# Fitting an antibody to a DUF2007 domain

A phenylalanine on a helix stands out at this site, its aromatic ring sharing the surface with charged side chains and a neighbouring strand. The target is a bacterial DUF2007 domain-containing protein, and the binder is an antibody Fv.

Target sequence: MKRIFTGPSLEAKRLCAELMEIGIRPVERSDHNSSVMGGFTASIPDQVMLFITEEQFEKAAPIINAFMQEQQG

Starting design: VH: EVQLVQSGAEVKKPGASVKVSCEASGYTFTDYTLNWVRQATGQGPEWMGWMDLLVSNTGYAQKFQGRVTLTGDTSISTAYMELSSLRSEDTAVYYCAREFEDGRFLIFMTFDLWGRGTLVTVSS VL: DIVMTQSPSILSASVGDRVTITCRASQTVGSYLAWYQQKPAEAPKLLIYKASNLQSGVPSRFSGSGSGTEFTLTISSLQPDDFGIYYCQQHGITYRNFGQGTKVEIK

Predicted starting complex, target first:
Amino acid sequence: MKRIFTGPSLEAKRLCAELMEIGIRPVERSDHNSSVMGGFTASIPDQVMLFITEEQFEKAAPIINAFMQEQQG
Amino acid sequence: EVQLVQSGAEVKKPGASVKVSCEASGYTFTDYTLNWVRQATGQGPEWMGWMDLLVSNTGYAQKFQGRVTLTGDTSISTAYMELSSLRSEDTAVYYCAREFEDGRFLIFMTFDLWGRGTLVTVSS
Amino acid sequence: DIVMTQSPSILSASVGDRVTITCRASQTVGSYLAWYQQKPAEAPKLLIYKASNLQSGVPSRFSGSGSGTEFTLTISSLQPDDFGIYYCQQHGITYRNFGQGTKVEIK
Repeated sequence: MKRIFTGPSLEAKRLCAELMEIGIRPVERSDHNSSVMGGFTASIPDQVMLFITEEQFEKAAPIINAFMQEQQG
Repeated sequence: EVQLVQSGAEVKKPGASVKVSCEASGYTFTDYTLNWVRQATGQGPEWMGWMDLLVSNTGYAQKFQGRVTLTGDTSISTAYMELSSLRSEDTAVYYCAREFEDGRFLIFMTFDLWGRGTLVTVSS
Repeated sequence: DIVMTQSPSILSASVGDRVTITCRASQTVGSYLAWYQQKPAEAPKLLIYKASNLQSGVPSRFSGSGSGTEFTLTISSLQPDDFGIYYCQQHGITYRNFGQGTKVEIK
């Protein structure tokens, strides 16, 4: 598994949706989501990582590249 | 100001191990994948492996699988390459190189920043 | 693993010549191929990425083309600073293997 994205959950969900349209379901991780402070809700950083297999890279790369240009643009 | 600073030259005997360091400055260390590339005199560069410094994931070239270990210490922005069971054919200059196209996107990886290299000499 | 093979191994040329270097991949690499220049006692310097994209600061006399398994680097008018060794490299997610090099030397 290779990390292809790190950023806000809304952007991660959009990228994931575009990849799923071509049959790729990225693995999603948010290391901060597993940390719940007992008895209160802490402010959780909005950082989501997406991972795909190296086998999926060639098919995914045009989608990721197009998404990347939209976000910078 | 953006740079990779490698540890100094090393002389080793066959069967020993070597650990080369690569300290990054002038950029956010965990935004990039670091690679290790070696080059013997008169030969082309030889890719050894990559490390994703945010999640500690690694990938190794098959030739080096089982002999190379890539690690990092994010508190001091330093990556390490350890090569074990050294042989004379491991004599080379060892480079660390930064892979980047976009800090949030880890694809289309070219080596845009290189260390100056570390000469490792393996001789009896 | 992907093997990158360059031709020629040595290219003798004069200042002002147009030179072409070829790189062949053992499997398709799409457009994910880079070209590097290396001077003696220096690390490689990136010239071209994604087959045809010129890296910032690289003179426009350098160009790249190709896709799949066959790629070329062209120097339109060779300059004194261009003598050295050139390497192609596959730069996809899995593999980052280099070619064996092409030395460009003074005729």

Every structure and binding outcome here comes from computation, not measurement. H: and L: mark the antibody's heavy and light chains, and unprefixed residues belong to the target. Numbering runs sequentially along each chain, without an antibody scheme.

## 1. H:E99->Q and L:Y95->T

Would H:E99->Q with L:Y95->T help or hurt the interaction? Help, by prediction, and this candidate becomes the current lead.

The starting design has no reliable placement on the target. Now H:Q99 in CDR-H3 grazes K2, while L:T95 in CDR-L3 makes no lasting contact. These contacts do not explain the gain, and neither substitution can be credited alone.

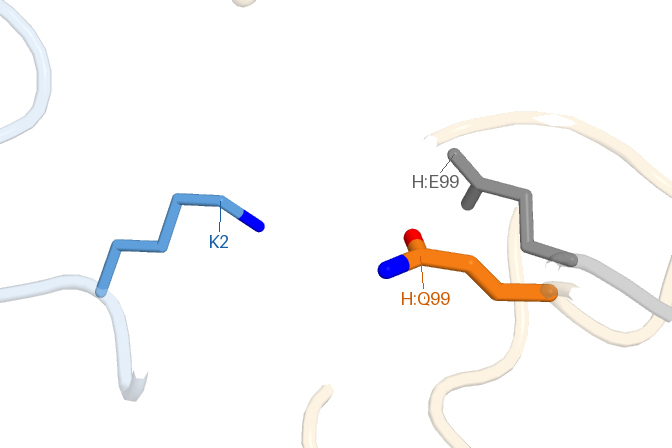
H:E99->Q near K2, with the old side chain gray, the new one orange and target residues blue. These views use one predicted model apiece and draw its polar contacts as dashes; a bond that most other predictions lack is treated as absent in the text.

## 2. H:V55->T

If the current lead acquires H:V55->T, which way would binding move? Sharply downward, the prediction says.

In CDR-H2, H:V55 rests against M49 and F51. Threonine swaps a methyl for a hydroxyl, and the antibody no longer docks convincingly. This greasy patch probably compensates poorly for stripping water from a polar group.

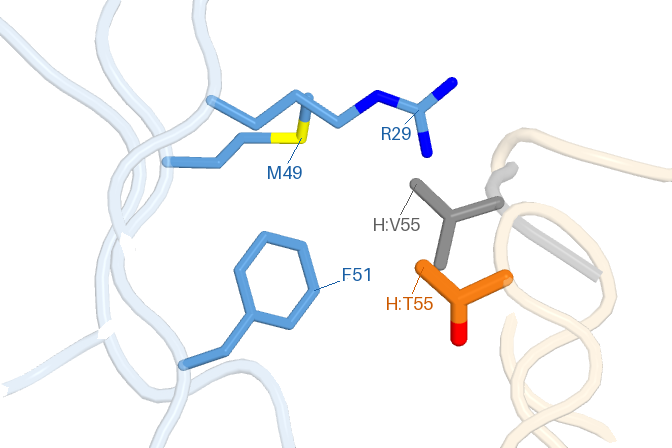
H:V55->T with R29, M49 and F51.

## 3. L:T94->S

Quick check on L:T94->S: gain, loss or wash? A predicted wash, so threonine stays.

L:T94 in CDR-L3 lies against E54 and F57, whereas the smaller serine reaches only E54. Elsewhere, L:K50 gains a hydrogen bond to N65. The lost ring contact may be minor, or offset.

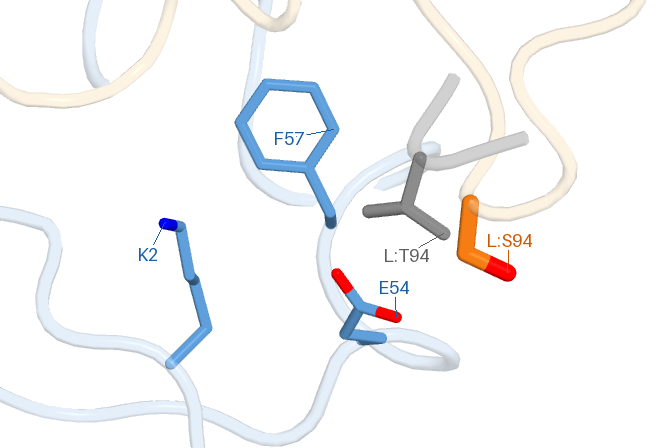
L:T94->S with K2, E54 and F57.

## 4. H:W50->F, H:L54->F and H:D102->V

Does binding survive H:W50->F, H:L54->F and H:D102->V intact? No, it is predicted to weaken greatly.

In the lead's CDR-H2, H:W50 touches K2 and E54 and hydrogen-bonds to the latter, while H:L54 leans on R3. H:D102 in CDR-H3 only brushes M68 and Q72. The candidate has no dependable pose. Losing tryptophan's hydrogen-bond donor is one plausible cause, but the three effects cannot be separated.

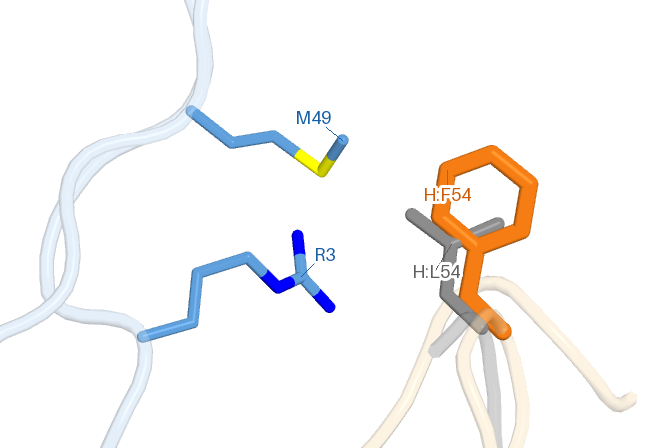
H:L54->F with R3 and M49, overlaid on the earlier design's pose.

## 5. H:L54->I and L:Y32->W

Verdict on H:L54->I with L:Y32->W? Detrimental to modelled binding.

Isoleucine shifts the branch point of the side chain against R3. In CDR-L1, tryptophan replaces a tyrosine that touches and hydrogen-bonds to N65. Placement becomes uncertain, and either change of shape could be responsible.

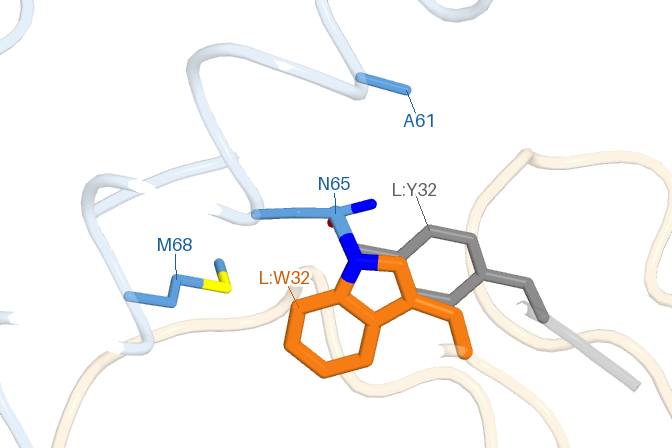
L:Y32->W with A61, N65 and M68.

## 6. H:L54->G

Is binding preserved, improved or reduced following H:L54->G? Greatly reduced, as computed.

Glycine removes the side chain lying along R3, and no clear pose remains. Leucine probably helps by covering arginine's hydrocarbon stem, although glycine may also loosen the loop.

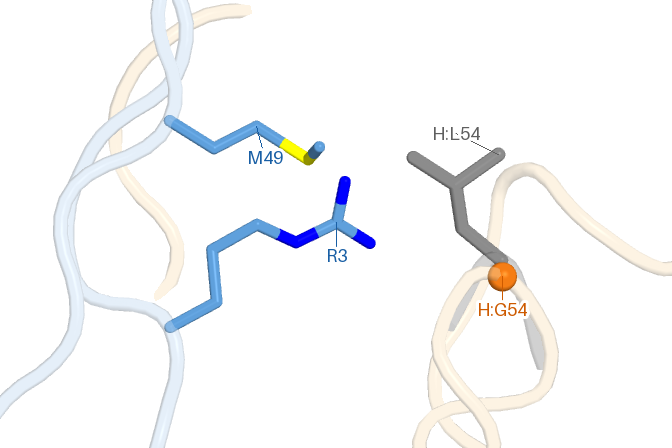
H:L54->G with R3 and M49.

## 7. H:N57->W

Would H:N57->W help or hurt? It is predicted to hurt badly.

H:N57 in CDR-H2 hydrogen-bonds to the backbone of M1. With tryptophan, the antibody finds no settled position. The bulky ring likely cannot reproduce the small amide's bond at the target's N-terminus.

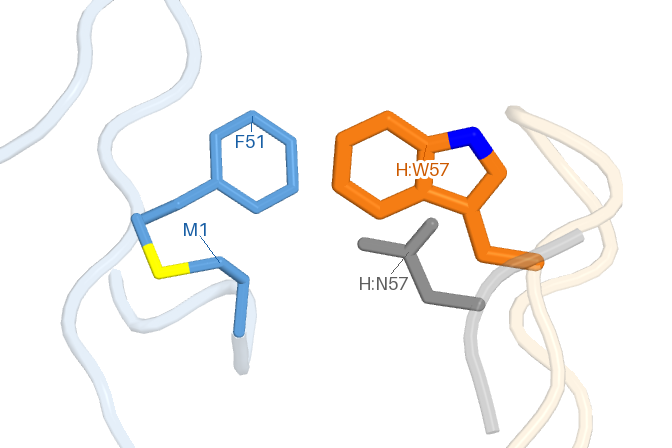
H:N57->W with M1 and F51.

## 8. H:D102->L, L:S31->N and L:Y32->F

Suppose the current lead acquires H:D102->L, L:S31->N and L:Y32->F: where does binding go? Upward in the model, and all three carry forward.

L:F32 gives up tyrosine's hydrogen bond to N65 but lies against A61, P62 and N65, while L:K50 now bonds to N65. H:L102 loses aspartate's faint touch on M68 and Q72, and position L:31 has no persistent contact before or after. A nonpolar ring may suit this helix face, though no candidate isolates it.

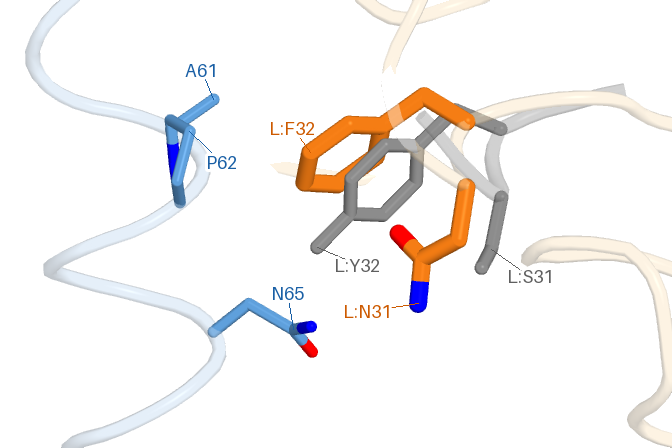
L:Y32->F and L:S31->N with A61, P62 and N65.

## 9. H:D52->N and H:I107->T

Gain, loss or wash for H:D52->N with H:I107->T? A large predicted loss.

H:D52 in CDR-H2 forms a salt bridge with R3, and H:I107 in CDR-H3 nestles against F57, I64 and N65. The candidate cannot be placed reliably. Neutralizing the charge, putting a smaller polar group on the helix, or both could explain this.

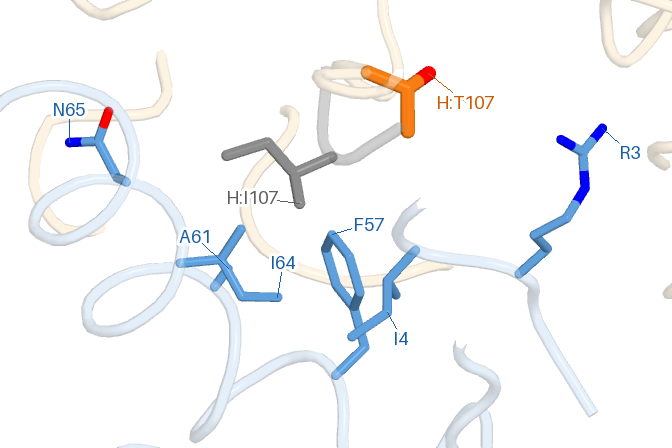
H:I107->T with R3, I4, F57, A61, I64 and N65, overlaid on the earlier design's pose.

## 10. H:R104->N and L:Q55->F

Does binding survive H:R104->N and L:Q55->F intact? Yes, it is predicted to improve, making this the current lead.

In CDR-H3, asparagine keeps arginine's contacts with F5, T6 and G7, including the backbone-to-backbone hydrogen bond with T6. It lets go of P8 and trades the E11 salt bridge for a hydrogen bond, so the charge seems dispensable. Position L:55 in CDR-L2 has no steady partner either way. The contacts leave the source of the gain unclear.

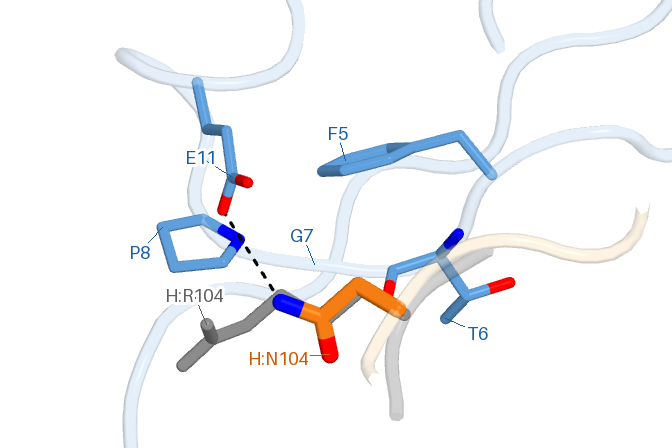
H:R104->N with F5, T6, G7, P8 and E11.

## 11. H:T33->D and L:G30->S

Verdict on H:T33->D with L:G30->S? Neutral in the model, so neither is kept.

Neither original residue steadily engages the target. H:D33 in CDR-H1 adds a salt bridge to K2, L:S30 in CDR-L1 skims P62, and H:I107 picks up I4. The cost of desolvating the charges may cancel their attraction.

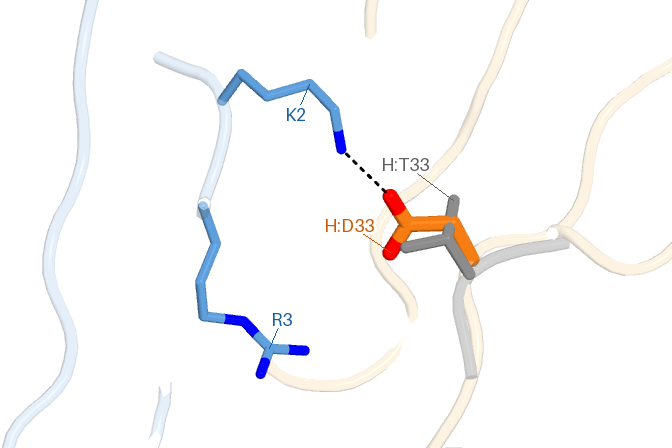
H:T33->D with K2 and R3.

## 12. L:G30->S

Is binding preserved, improved or reduced following L:G30->S alone? Preserved, by prediction, and the lead stands.

Serine again skims P62, where glycine has no regular contact. So light a touch probably adds little.

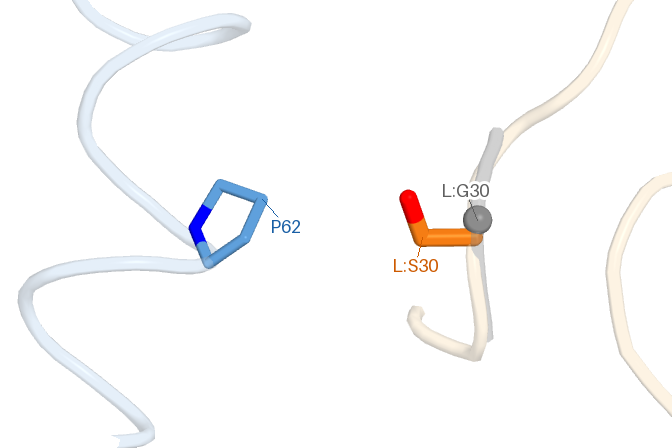
L:G30->S with P62.

## 13. L:T94->S

Would L:T94->S help or hurt the current lead? Neither, really, as modelled, and it is not adopted.

Serine again keeps E54 and loses F57. This time L:R96 gains a salt bridge with E54. Threonine's methyl appears to matter little.

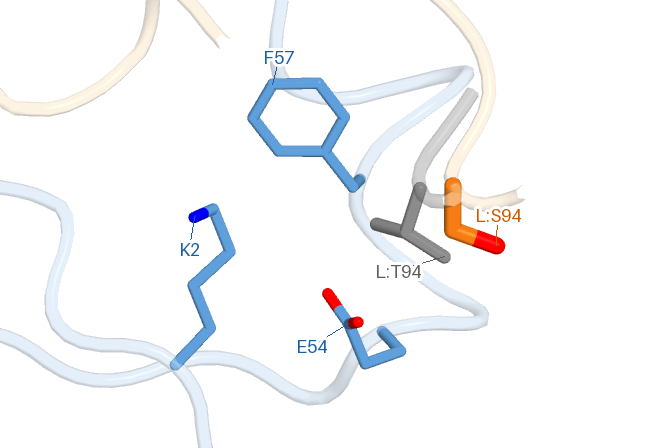
L:T94->S with K2, E54 and F57.

## 14. H:M109->L

If the current lead acquires H:M109->L, which way would binding move? Upward, the prediction says, and this candidate takes the lead.

In CDR-H3, methionine touches K2 and F57. Leucine keeps only F57, while nearby H:I107 gains contact with I4. The shorter, branched side chain may fit the ring better and help seat the loop.

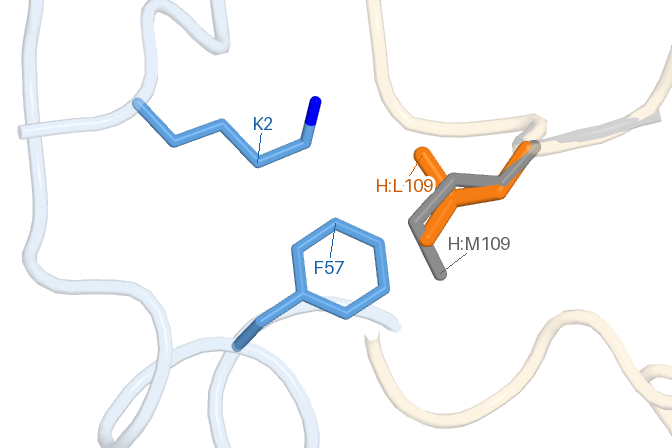
H:M109->L with K2 and F57.

## 15. H:T33->D and L:T94->S

Quick check on H:T33->D with L:T94->S: gain, loss or wash? A computed wash, leaving the lead unchanged.

Aspartate again creates a salt bridge to K2, and serine holds E54 while releasing F57. This agrees with the flat outcomes of earlier candidates carrying either substitution.

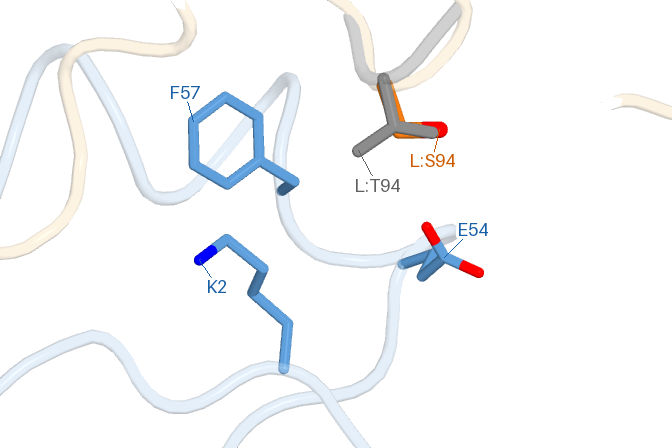
L:T94->S with K2, E54 and F57.

## 16. L:T94->D and L:R96->S

Does binding survive L:T94->D and L:R96->S intact? No, it is expected to weaken severely.

Serine removes a positive charge near K2, yet no trustworthy pose emerges. Aspartate, replacing the threonine against E54 and F57, may be repelled by E54, which would fit the tolerance for neutral serine there. L:R96 might also support CDR-L3, so the blame remains unassigned.

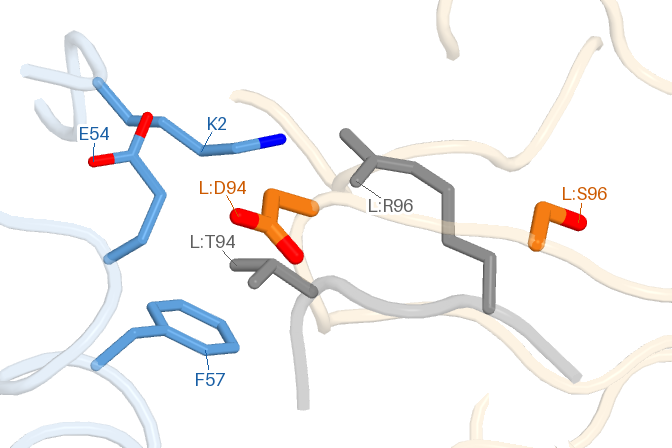
L:T94->D and L:R96->S with K2, E54 and F57.

## 17. H:V55->T and H:T110->G

Verdict on H:V55->T with H:T110->G? Strongly detrimental to predicted binding.

H:T55 keeps F51 but loses M49, and position H:110 has no stable contact in either form. CDR-H3 contacts shift: H:F105 gains Q71 and H:L106 gains T6, while H:I107 loses I4 and N65, and H:L102 loses the M68 contact it has in the lead. H:V55->T was damaging alone and may suffice here, though glycine could contribute.

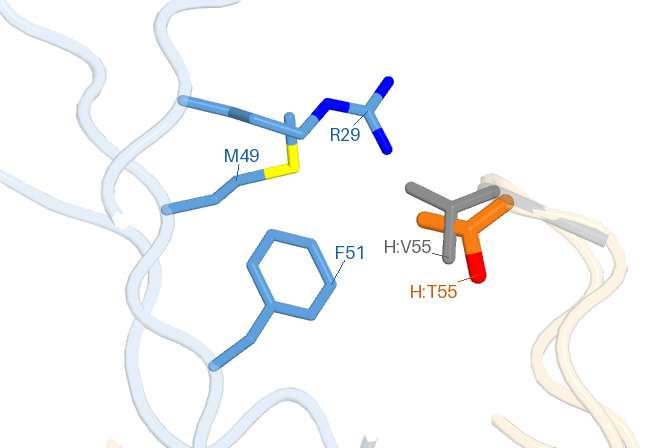
H:V55->T with R29, M49 and F51.

## What the target wants

Candidate 14 is the best overall, with a confidently modelled interface and far better predicted binding than the start. It carries H:E99->Q, H:D102->L, H:R104->N, H:M109->L, L:S31->N, L:Y32->F, L:Q55->F and L:Y95->T.

Final design: VH: EVQLVQSGAEVKKPGASVKVSCEASGYTFTDYTLNWVRQATGQGPEWMGWMDLLVSNTGYAQKFQGRVTLTGDTSISTAYMELSSLRSEDTAVYYCARQFELGNFLIFLTFDLWGRGTLVTVSS VL: DIVMTQSPSILSASVGDRVTITCRASQTVGNFLAWYQQKPAEAPKLLIYKASNLFSGVPSRFSGSGSGTEFTLTISSLQPDDFGIYYCQQHGITTRNFGQGTKVEIK

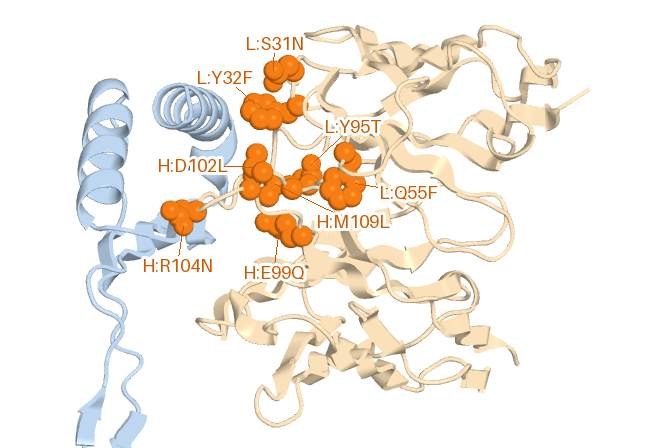
The final complex, with the target pale blue, the binder pale orange and side chains that differ from the start as orange spheres.

The predictions favor a largely hydrophobic CDR-H3 spanning strand and helix. H:N104 and H:L106 pair their backbones with T6 and I4. H:L102, H:F105, H:I107, H:F108 and H:L109 together cover F57, I64, F67 and M68, with leucine preferred over methionine at H:109.

In CDR-H2, they favor nonpolar H:V55 on M49 and F51, H:L54 along R3, and small, polar H:N57 at M1. H:W50 bonding to E54 and acidic H:D52 at R3 also look worth keeping, though neither is tested alone. The light chain offers aromatic L:F32 and the donor L:K50 around N65, L:I93 at E58, and a small neutral residue at L:94.

The predictions argue against polarity at H:55, glycine at H:54 and bulk at H:57, and less certainly against threonine at H:107 or an acid at L:94. An added salt bridge to K2 brings no evident benefit.